Nanobody design against a DUF2605 domain-containing protein

The target, a DUF2605 domain-containing protein from Cyanophyceae: MNHQADHTELLRTILKPLLEDFLYWFGRAKSLLENHDMPTLDTAEQADLLARIIGAHQEVMAAKTLFASLGEQVAVDLSVVNQWHQLVAECWTVSIAYHRSQDSTL

The starting nanobody, numbered sequentially along its chain: QVQLVESGGGLVQAGGSLRLSCAASGFTSGRPIMHWYRQAPGKEREWVAAISLSSGFAHYADSVKGRFTISRDNAKNTVYLQMNSLKPEDTAVYYCNVFEDYDDGSASDYWGQGTQVTVSS

The predicted pose of the binder on its target:
């Protein structure tokens, strides 16, 4: 059994779609925070979140480019992926709260 | 139009397990996020877990981490919440929710009707 083939399949089936999801959600969150005040954040918290989103978005773009360039055989550090996941969860929470505040006439 | 139907709730003894299902249809965006929320009597609705339908990756509230597992079956358009080691504190109506935002700055927020989970001591 080829240990390398097992890693490559895992990377392709899990990591590639995950990198695409990160790009999508960070891009959407960046646009939202640049154009609107979030009801759950003060000005400093929003600026901090936006800066972290911009940085993470750039990191994911670089990782996706490298992953594609190396035949989908390059691992990404799990601690970095976990940081991106935690940030995505923050983005979802903030975005959902914003849109729900707009959905009601409150 | 997205439609969500929860099922699988019931009465179970503490330490037991239940599996909730959320059958979904009508998605129009490419990257819906499916959530489970719960609401105990007299409390605010609380987020439990989320899963990306495109990547399958999941996130959990700290209170359920290690006990609950969210998963998807895209062929059946169904999301599951496997709840193990249930505690009386898990008693609530469980809601499936999908949130989508769109390129034009709009968003949609759809909820199911909920399914009751009761955990007896």
């Amino acid at each position: 059994m080829n240990h390398q083939a097992d890693h490559t399949e895992l990377l392709r089936t899990i990591l590639k779609p995950l990198l695409e999801d990160f790009l999508y959600w960070f891009g959407r969150a960046k646009s939202l925070l640049e154009n609107h005040d979030m009801p759950t954040l003060d000005t400093a918290e929003q600026a901090d979140l936006l800066a972290r989103i911009i940085g993470a978005h750039q990191e994911v773009m670089a990782a996706k480019t490298l992953f594609a360039s190396l035949g989908e055989q390059v691992a990404v550090d799990l601690s970095v992926v976990n940081q991106w996941h935690q940030l995505v969860a923050e983005c979802w929470t903030v975005s959902i709260a914003y849109h729900r505040s707009q959905d009601s006439t409150l | 139009q997205v439609q969500l139907v929860e099922s699988g709730g019931g009465l179970v003894q503490a330490g037991g397990s239940l599996r909730l299902s959320c059958a979904a249809s009508g998605f129009t965006s490419g990257r819906p996020i499916m959530h489970w929320y719960r609401q105990a009597p007299g409390k605010e609705r609380e987020w439990v877990a989320a899963i990306s339908l495109s990547s399958g990756f999941a996130h959990y509230a700290d209170s359920v981490k290690g006990r609950f597992t969210i998963s998807r079956d895209n062929a059946k358009n169904t999301v599951y919440l496997q709840m193990n080691s249930l505690k009386p504190e898990d008693t609530a109506v469980y809601y499936c929710n999908v949130f989508e935002d769109y390129d034009d700055g709009s968003a949609s927020d759809y909820w199911g009707q909920g399914t009751q989970v009761t955990v007896s001591s």

All structures and binding effects described here are computer predictions, not measurements.

What does R31A do to the nanobody's CDR1, where the arginine forms a salt bridge with target D21 and lies against E20 and Y24? It is predicted to weaken binding greatly. No reliable pose emerges, but alanine has neither the charge to pair with D21 nor the reach to cover Y24, which probably explains the loss. The starting design remains the baseline, the best design so far.

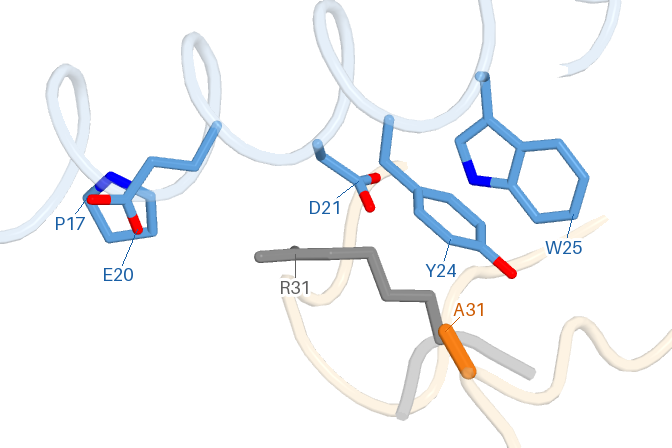
R31A near target E20, D21, Y24 and W25, with the old side chain in gray, the new one in orange and target residues in blue. Throughout, dashed lines are the polar contacts of just the one model drawn; the discussion ignores those that don't recur across predictions.

How does A50V/Y102G fare, given that A50 in CDR2 touches target W92 and the backbone of Y102 in CDR3 hydrogen-bonds to target R28? The pair is inferior by the score and is dropped. Its placement on the target is uncertain. Valine could crowd W92 and glycine could loosen the loop, but the two effects cannot be separated.

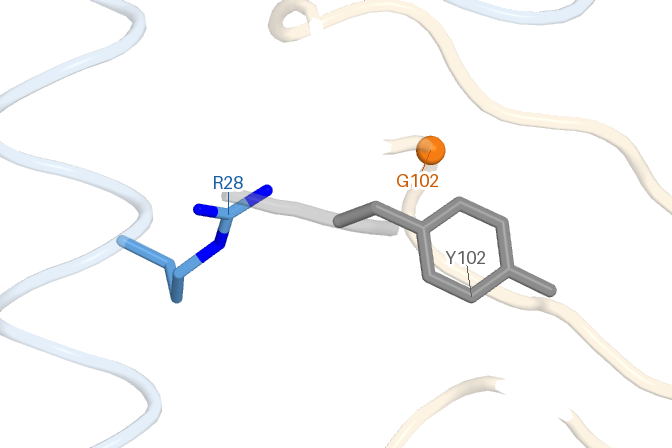
Y102G beside target R28.

Y102W/G105L alters the same tyrosine and a CDR3 glycine that only grazes target H99. What comes of it? The variant is predicted to impair binding, so the baseline stands. There is no trustworthy pose to explain why, although the loop may have trouble accommodating the added bulk.

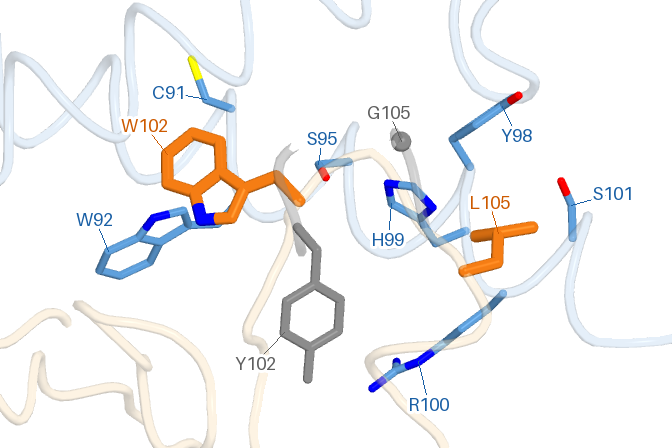
Y102W/G105L laid onto the earlier design's pose, near target W92, S95, Y98, H99 and R100.

What about F99Y/D109Y in CDR3, where F99 rests against target I96 and H99, and D109 forms a salt bridge with target R100? The modelled interface deteriorates, and neither change is kept. The pose is unresolved, but tyrosine at 109 cannot supply the negative charge that complements R100. An extra hydroxyl at 99 might also sit poorly beside the nonpolar I96.

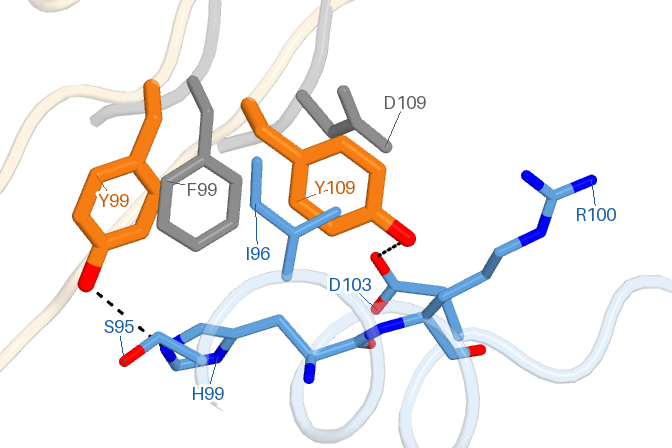
F99Y/D109Y near target I96, H99 and R100.

S54L/D109E changes that same aspartate along with a CDR2 serine at the fringe of target P17 and D21. How does it compare? This pair is predicted to boost binding and becomes the baseline. L54 lies against D21, while the longer E109 keeps the salt bridge and also nestles against R100. Elsewhere, binder R31 trades target E20 for W25, S52 reaches target W92, and D101 gains a hydrogen bond to target Y24, although Y102 loses its bond to R28. Closer packing with the charge preserved is a plausible cause, but neither change can be credited alone.

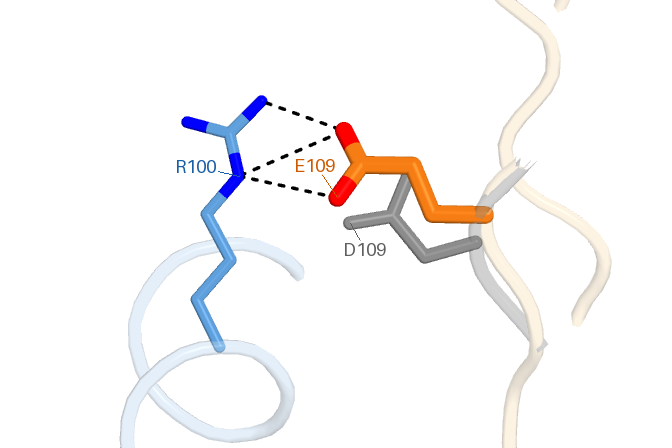
D109E beside target R100.

What follows from R31Y, now that the binder's arginine pairs with target D21 and lies along Y24 and W25? The variant is far inferior by the score and is set aside. Tyrosine still touches both aromatic residues, but the salt bridge is gone. This suggests that covering the rings is only part of the arginine's job, and that its charge matters too.

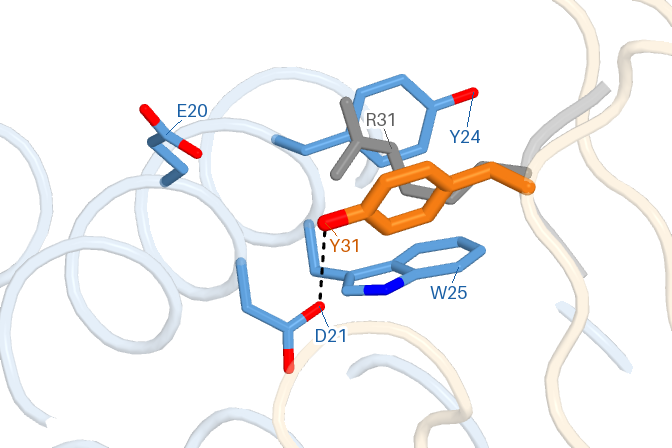
R31Y near target D21, Y24 and W25.

In CDR3, D101 forms a salt bridge with target R28, hydrogen-bonds to Y24 and touches W25, while A107 sits against target H99. Where does D101G/A107V lead? Predicted binding diminishes sharply, leaving the baseline as it was. No dependable pose is found. Glycine removes the carboxylate that serves both R28 and Y24, a likely cost, though crowding by valine could contribute.

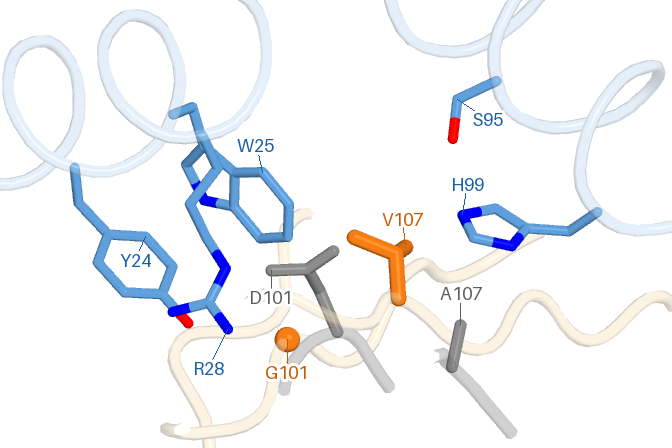
D101G/A107V near target Y24, W25, R28 and H99.

How does CDR2 respond to S52L/H59Y, when S52 hydrogen-bonds to target D21 and touches W92, and H59 lies against target H85, A89 and W92? The changes are predicted to weaken binding and are not carried forward. L52 touches D21 but cannot hydrogen-bond to it through its side chain. Y59 bonds to the backbone of H85 and stays on A89, yet both new residues lose W92, and binder R31 loses target W25. Binder H35 and W47 pick up W92, and S55 gains a backbone bond to D21, apparently without making up the difference.

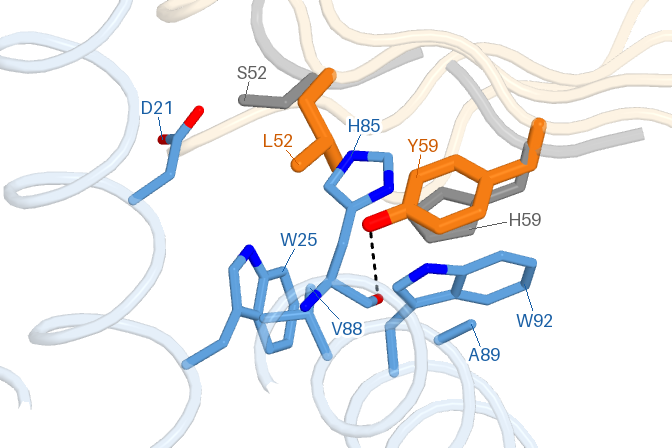
S52L/H59Y near target D21, H85, A89 and W92.

What does Y102W do by itself, at a binder position that now only brushes target Y24 and R28? It is inferior by the score, so the tyrosine stays. The backbone of W102 hydrogen-bonds to R28, and framework residue Y37 gains contact with target R100. These contacts do not explain the result, and they show that an added hydrogen bond need not make a better design.

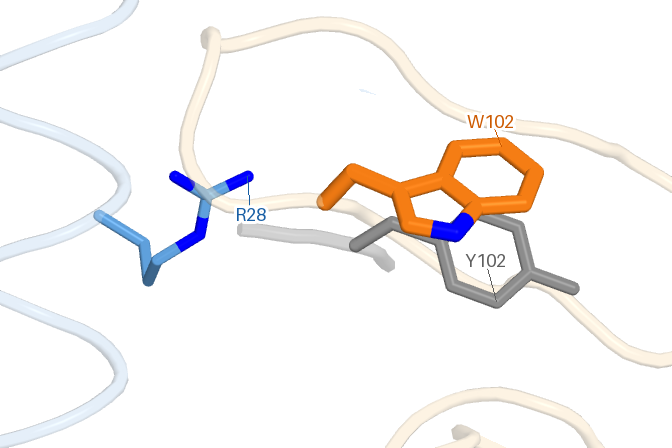
Y102W beside target R28.

F57I replaces a CDR2 ring that leans on target L18 and H85. What is the effect? The modelled interface improves, and this variant becomes the baseline. Isoleucine keeps both partners and adds target F22, V88 and W92, while binder F99 gains target W25. The compact, branched side chain seems to fit this largely hydrophobic patch between helices better than a flat ring does.

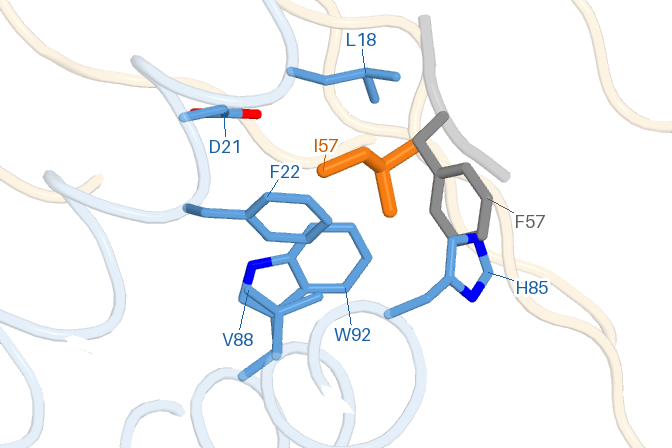
I57, introduced by F57I, among target L18, F22, H85, V88 and W92.

How does R31Y/I33L perform in CDR1, where R31 engages target D21, Y24 and W25, and I33 sits against W25 and W92? Predicted binding is essentially unchanged, and the baseline is retained. Y31 again keeps the aromatic contacts without the salt bridge, L33 touches both tryptophans, and binder I57 exchanges target H85 for D21. Since R31Y alone was so costly, leucine may be compensating. However, the baseline has also acquired I57 since that trial, so the cause is uncertain.

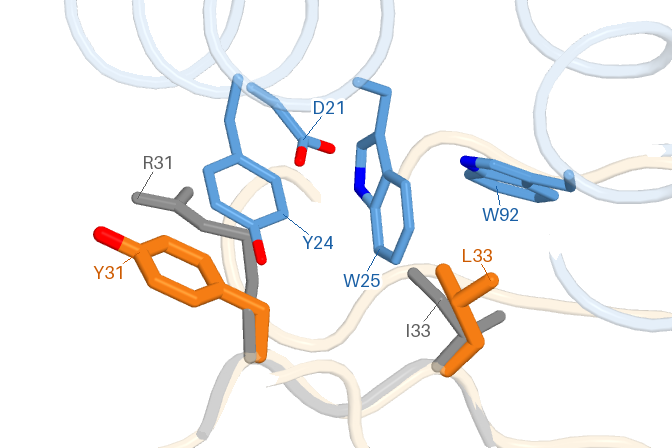
R31Y/I33L near target D21, Y24, W25 and W92.

R31Y/E109D alters the binder's salt-bridge partners for both target D21 and target R100. What results? The combination is predicted to impair binding severely and is discarded. The pose cannot be assigned with confidence. Aspartate keeps the charge at 109 but shortens its reach, and R31Y has already caused a large drop by itself, so the cost of E109D is unknown.

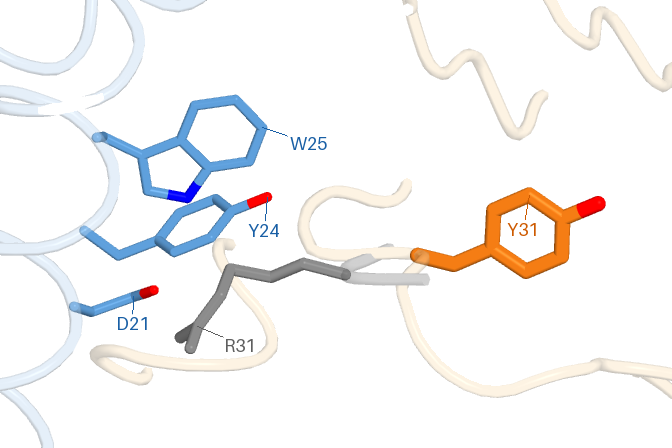
R31Y laid onto the earlier design's pose, near target D21, Y24 and W25.

What happens with D101S/D104S, given that binder D101 engages target Y24, W25 and R28, while D104 has no lasting contact? The modelled interface deteriorates badly, and both aspartates stay. No reliable pose is available, but serine is short and neutral and cannot form the salt bridge with R28. Together with the trial containing D101G, this points to the carboxylate at 101, though neither trial isolates it.

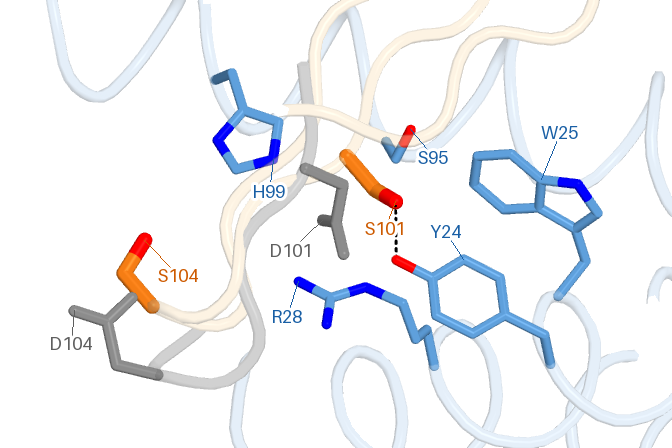
D101S/D104S with target Y24, W25, R28, S95 and H99.

I33L/D103P changes the CDR1 residue against target W25 and W92, and a CDR3 aspartate that now only skims target Y24 and R28. How does it turn out? It is predicted to strengthen binding, and both changes enter the baseline. L33 keeps the tryptophan contacts, P103 makes no consistent contact, and binder F99 loses target W25, so the contacts alone do not explain the gain. Leucine may fit the rings better, as its pairing with R31Y hinted, or proline may steady the loop.

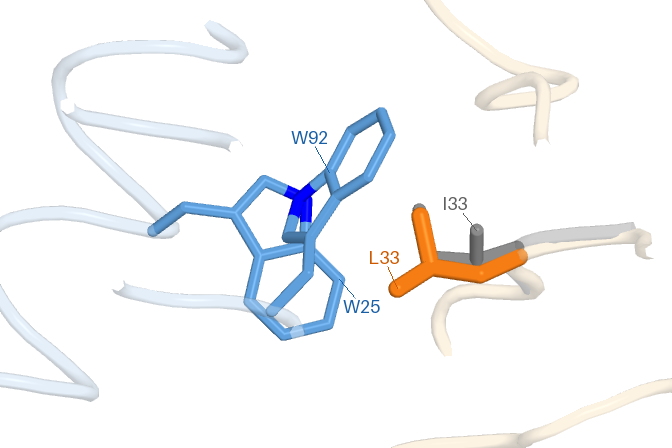
I33L beside target W25 and W92.

What of R31Y/S108Y, which replaces the arginine facing target D21, Y24 and W25, and a CDR3 serine at the edge of target H99? By the score it is far inferior, and the baseline holds. The variant has no convincing pose. Even with L33 present, the lost salt bridge may be costly, and a bulky ring at 108 could also disturb CDR3.

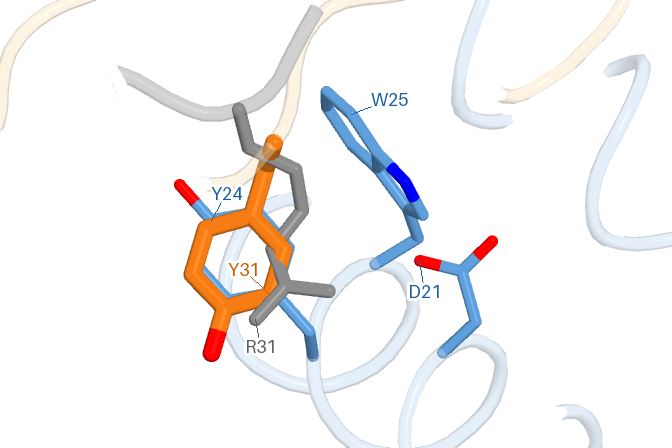
R31Y laid onto the earlier design's pose, with target D21, Y24 and W25.

How does that CDR3 change fare in A58T/S108Y, where the backbone of A58 in CDR2 hydrogen-bonds to target H85? The pair is predicted to diminish binding greatly and is not adopted. Neither new residue keeps a stable contact with the target. Threonine has the same backbone groups as alanine, so the lost bond suggests a local shift. S108Y appears in two large losses but is never tried alone, which leaves the blame open.

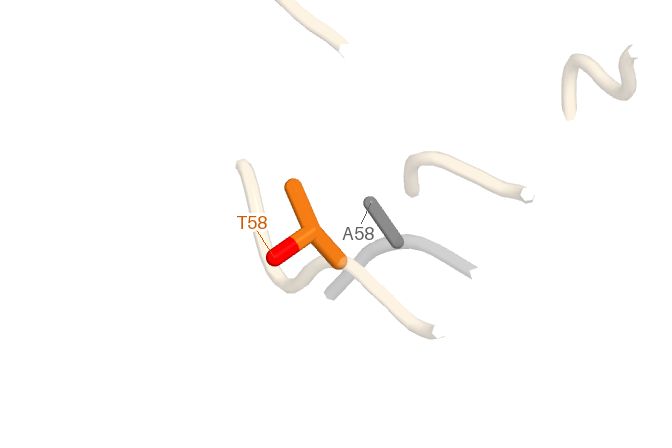
A58T, with no target residue close enough to be drawn.

Which design is best overall? It carries I33L/S54L/F57I/D103P/D109E, has a confidently modelled interface, and is far superior to the start by the score.

Its sequence is: QVQLVESGGGLVQAGGSLRLSCAASGFTSGRPLMHWYRQAPGKEREWVAAISLLSGIAHYADSVKGRFTISRDNAKNTVYLQMNSLKPEDTAVYYCNVFEDYPDGSASEYWGQGTQVTVSS

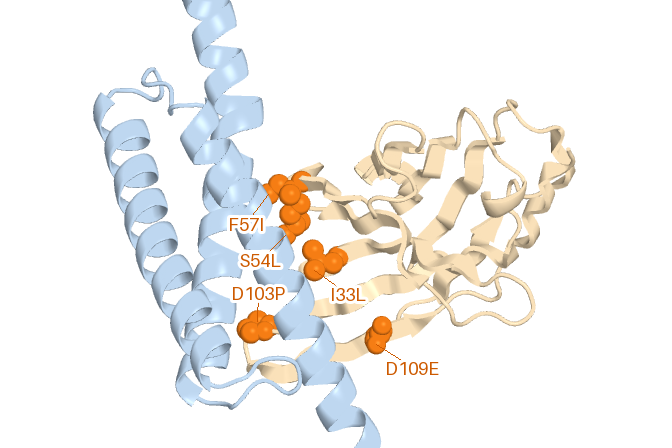
The final complex, with the target in pale blue, the binder in pale orange and side chains that differ from the start as orange spheres.

What does this target want from a binder? The predictions favor hydrophobic packing on its helices, flanked by matched charges. Binder R31 pairs with target D21 while covering Y24 and W25, D101 pairs with target R28 and hydrogen-bonds to Y24, and E109 pairs with target R100, which framework Y37 also hydrogen-bonds. The evidence for these charges is most direct at position 31.

In the hydrophobic center, the predictions favor medium-sized aliphatic side chains: binder I57 against target L18, F22, H85 and W92, and L33 against W25 and W92. Of the changes kept, only F57I shows its benefit in isolation. Around these, the best design retains small polar S52 and S55 for target D21, A50 beside W92, the A58 backbone and H59 at H85, and F99 and A107 near target H99.

The predictions argue against removing the charges at binder positions 31, 101 and 109, although R31Y is tolerated in one combination. They also disfavor tryptophan at 102 and, less certainly because these changes came in pairs, extra bulk at 50, 52, 58, 59, 99, 105, 107 and 108.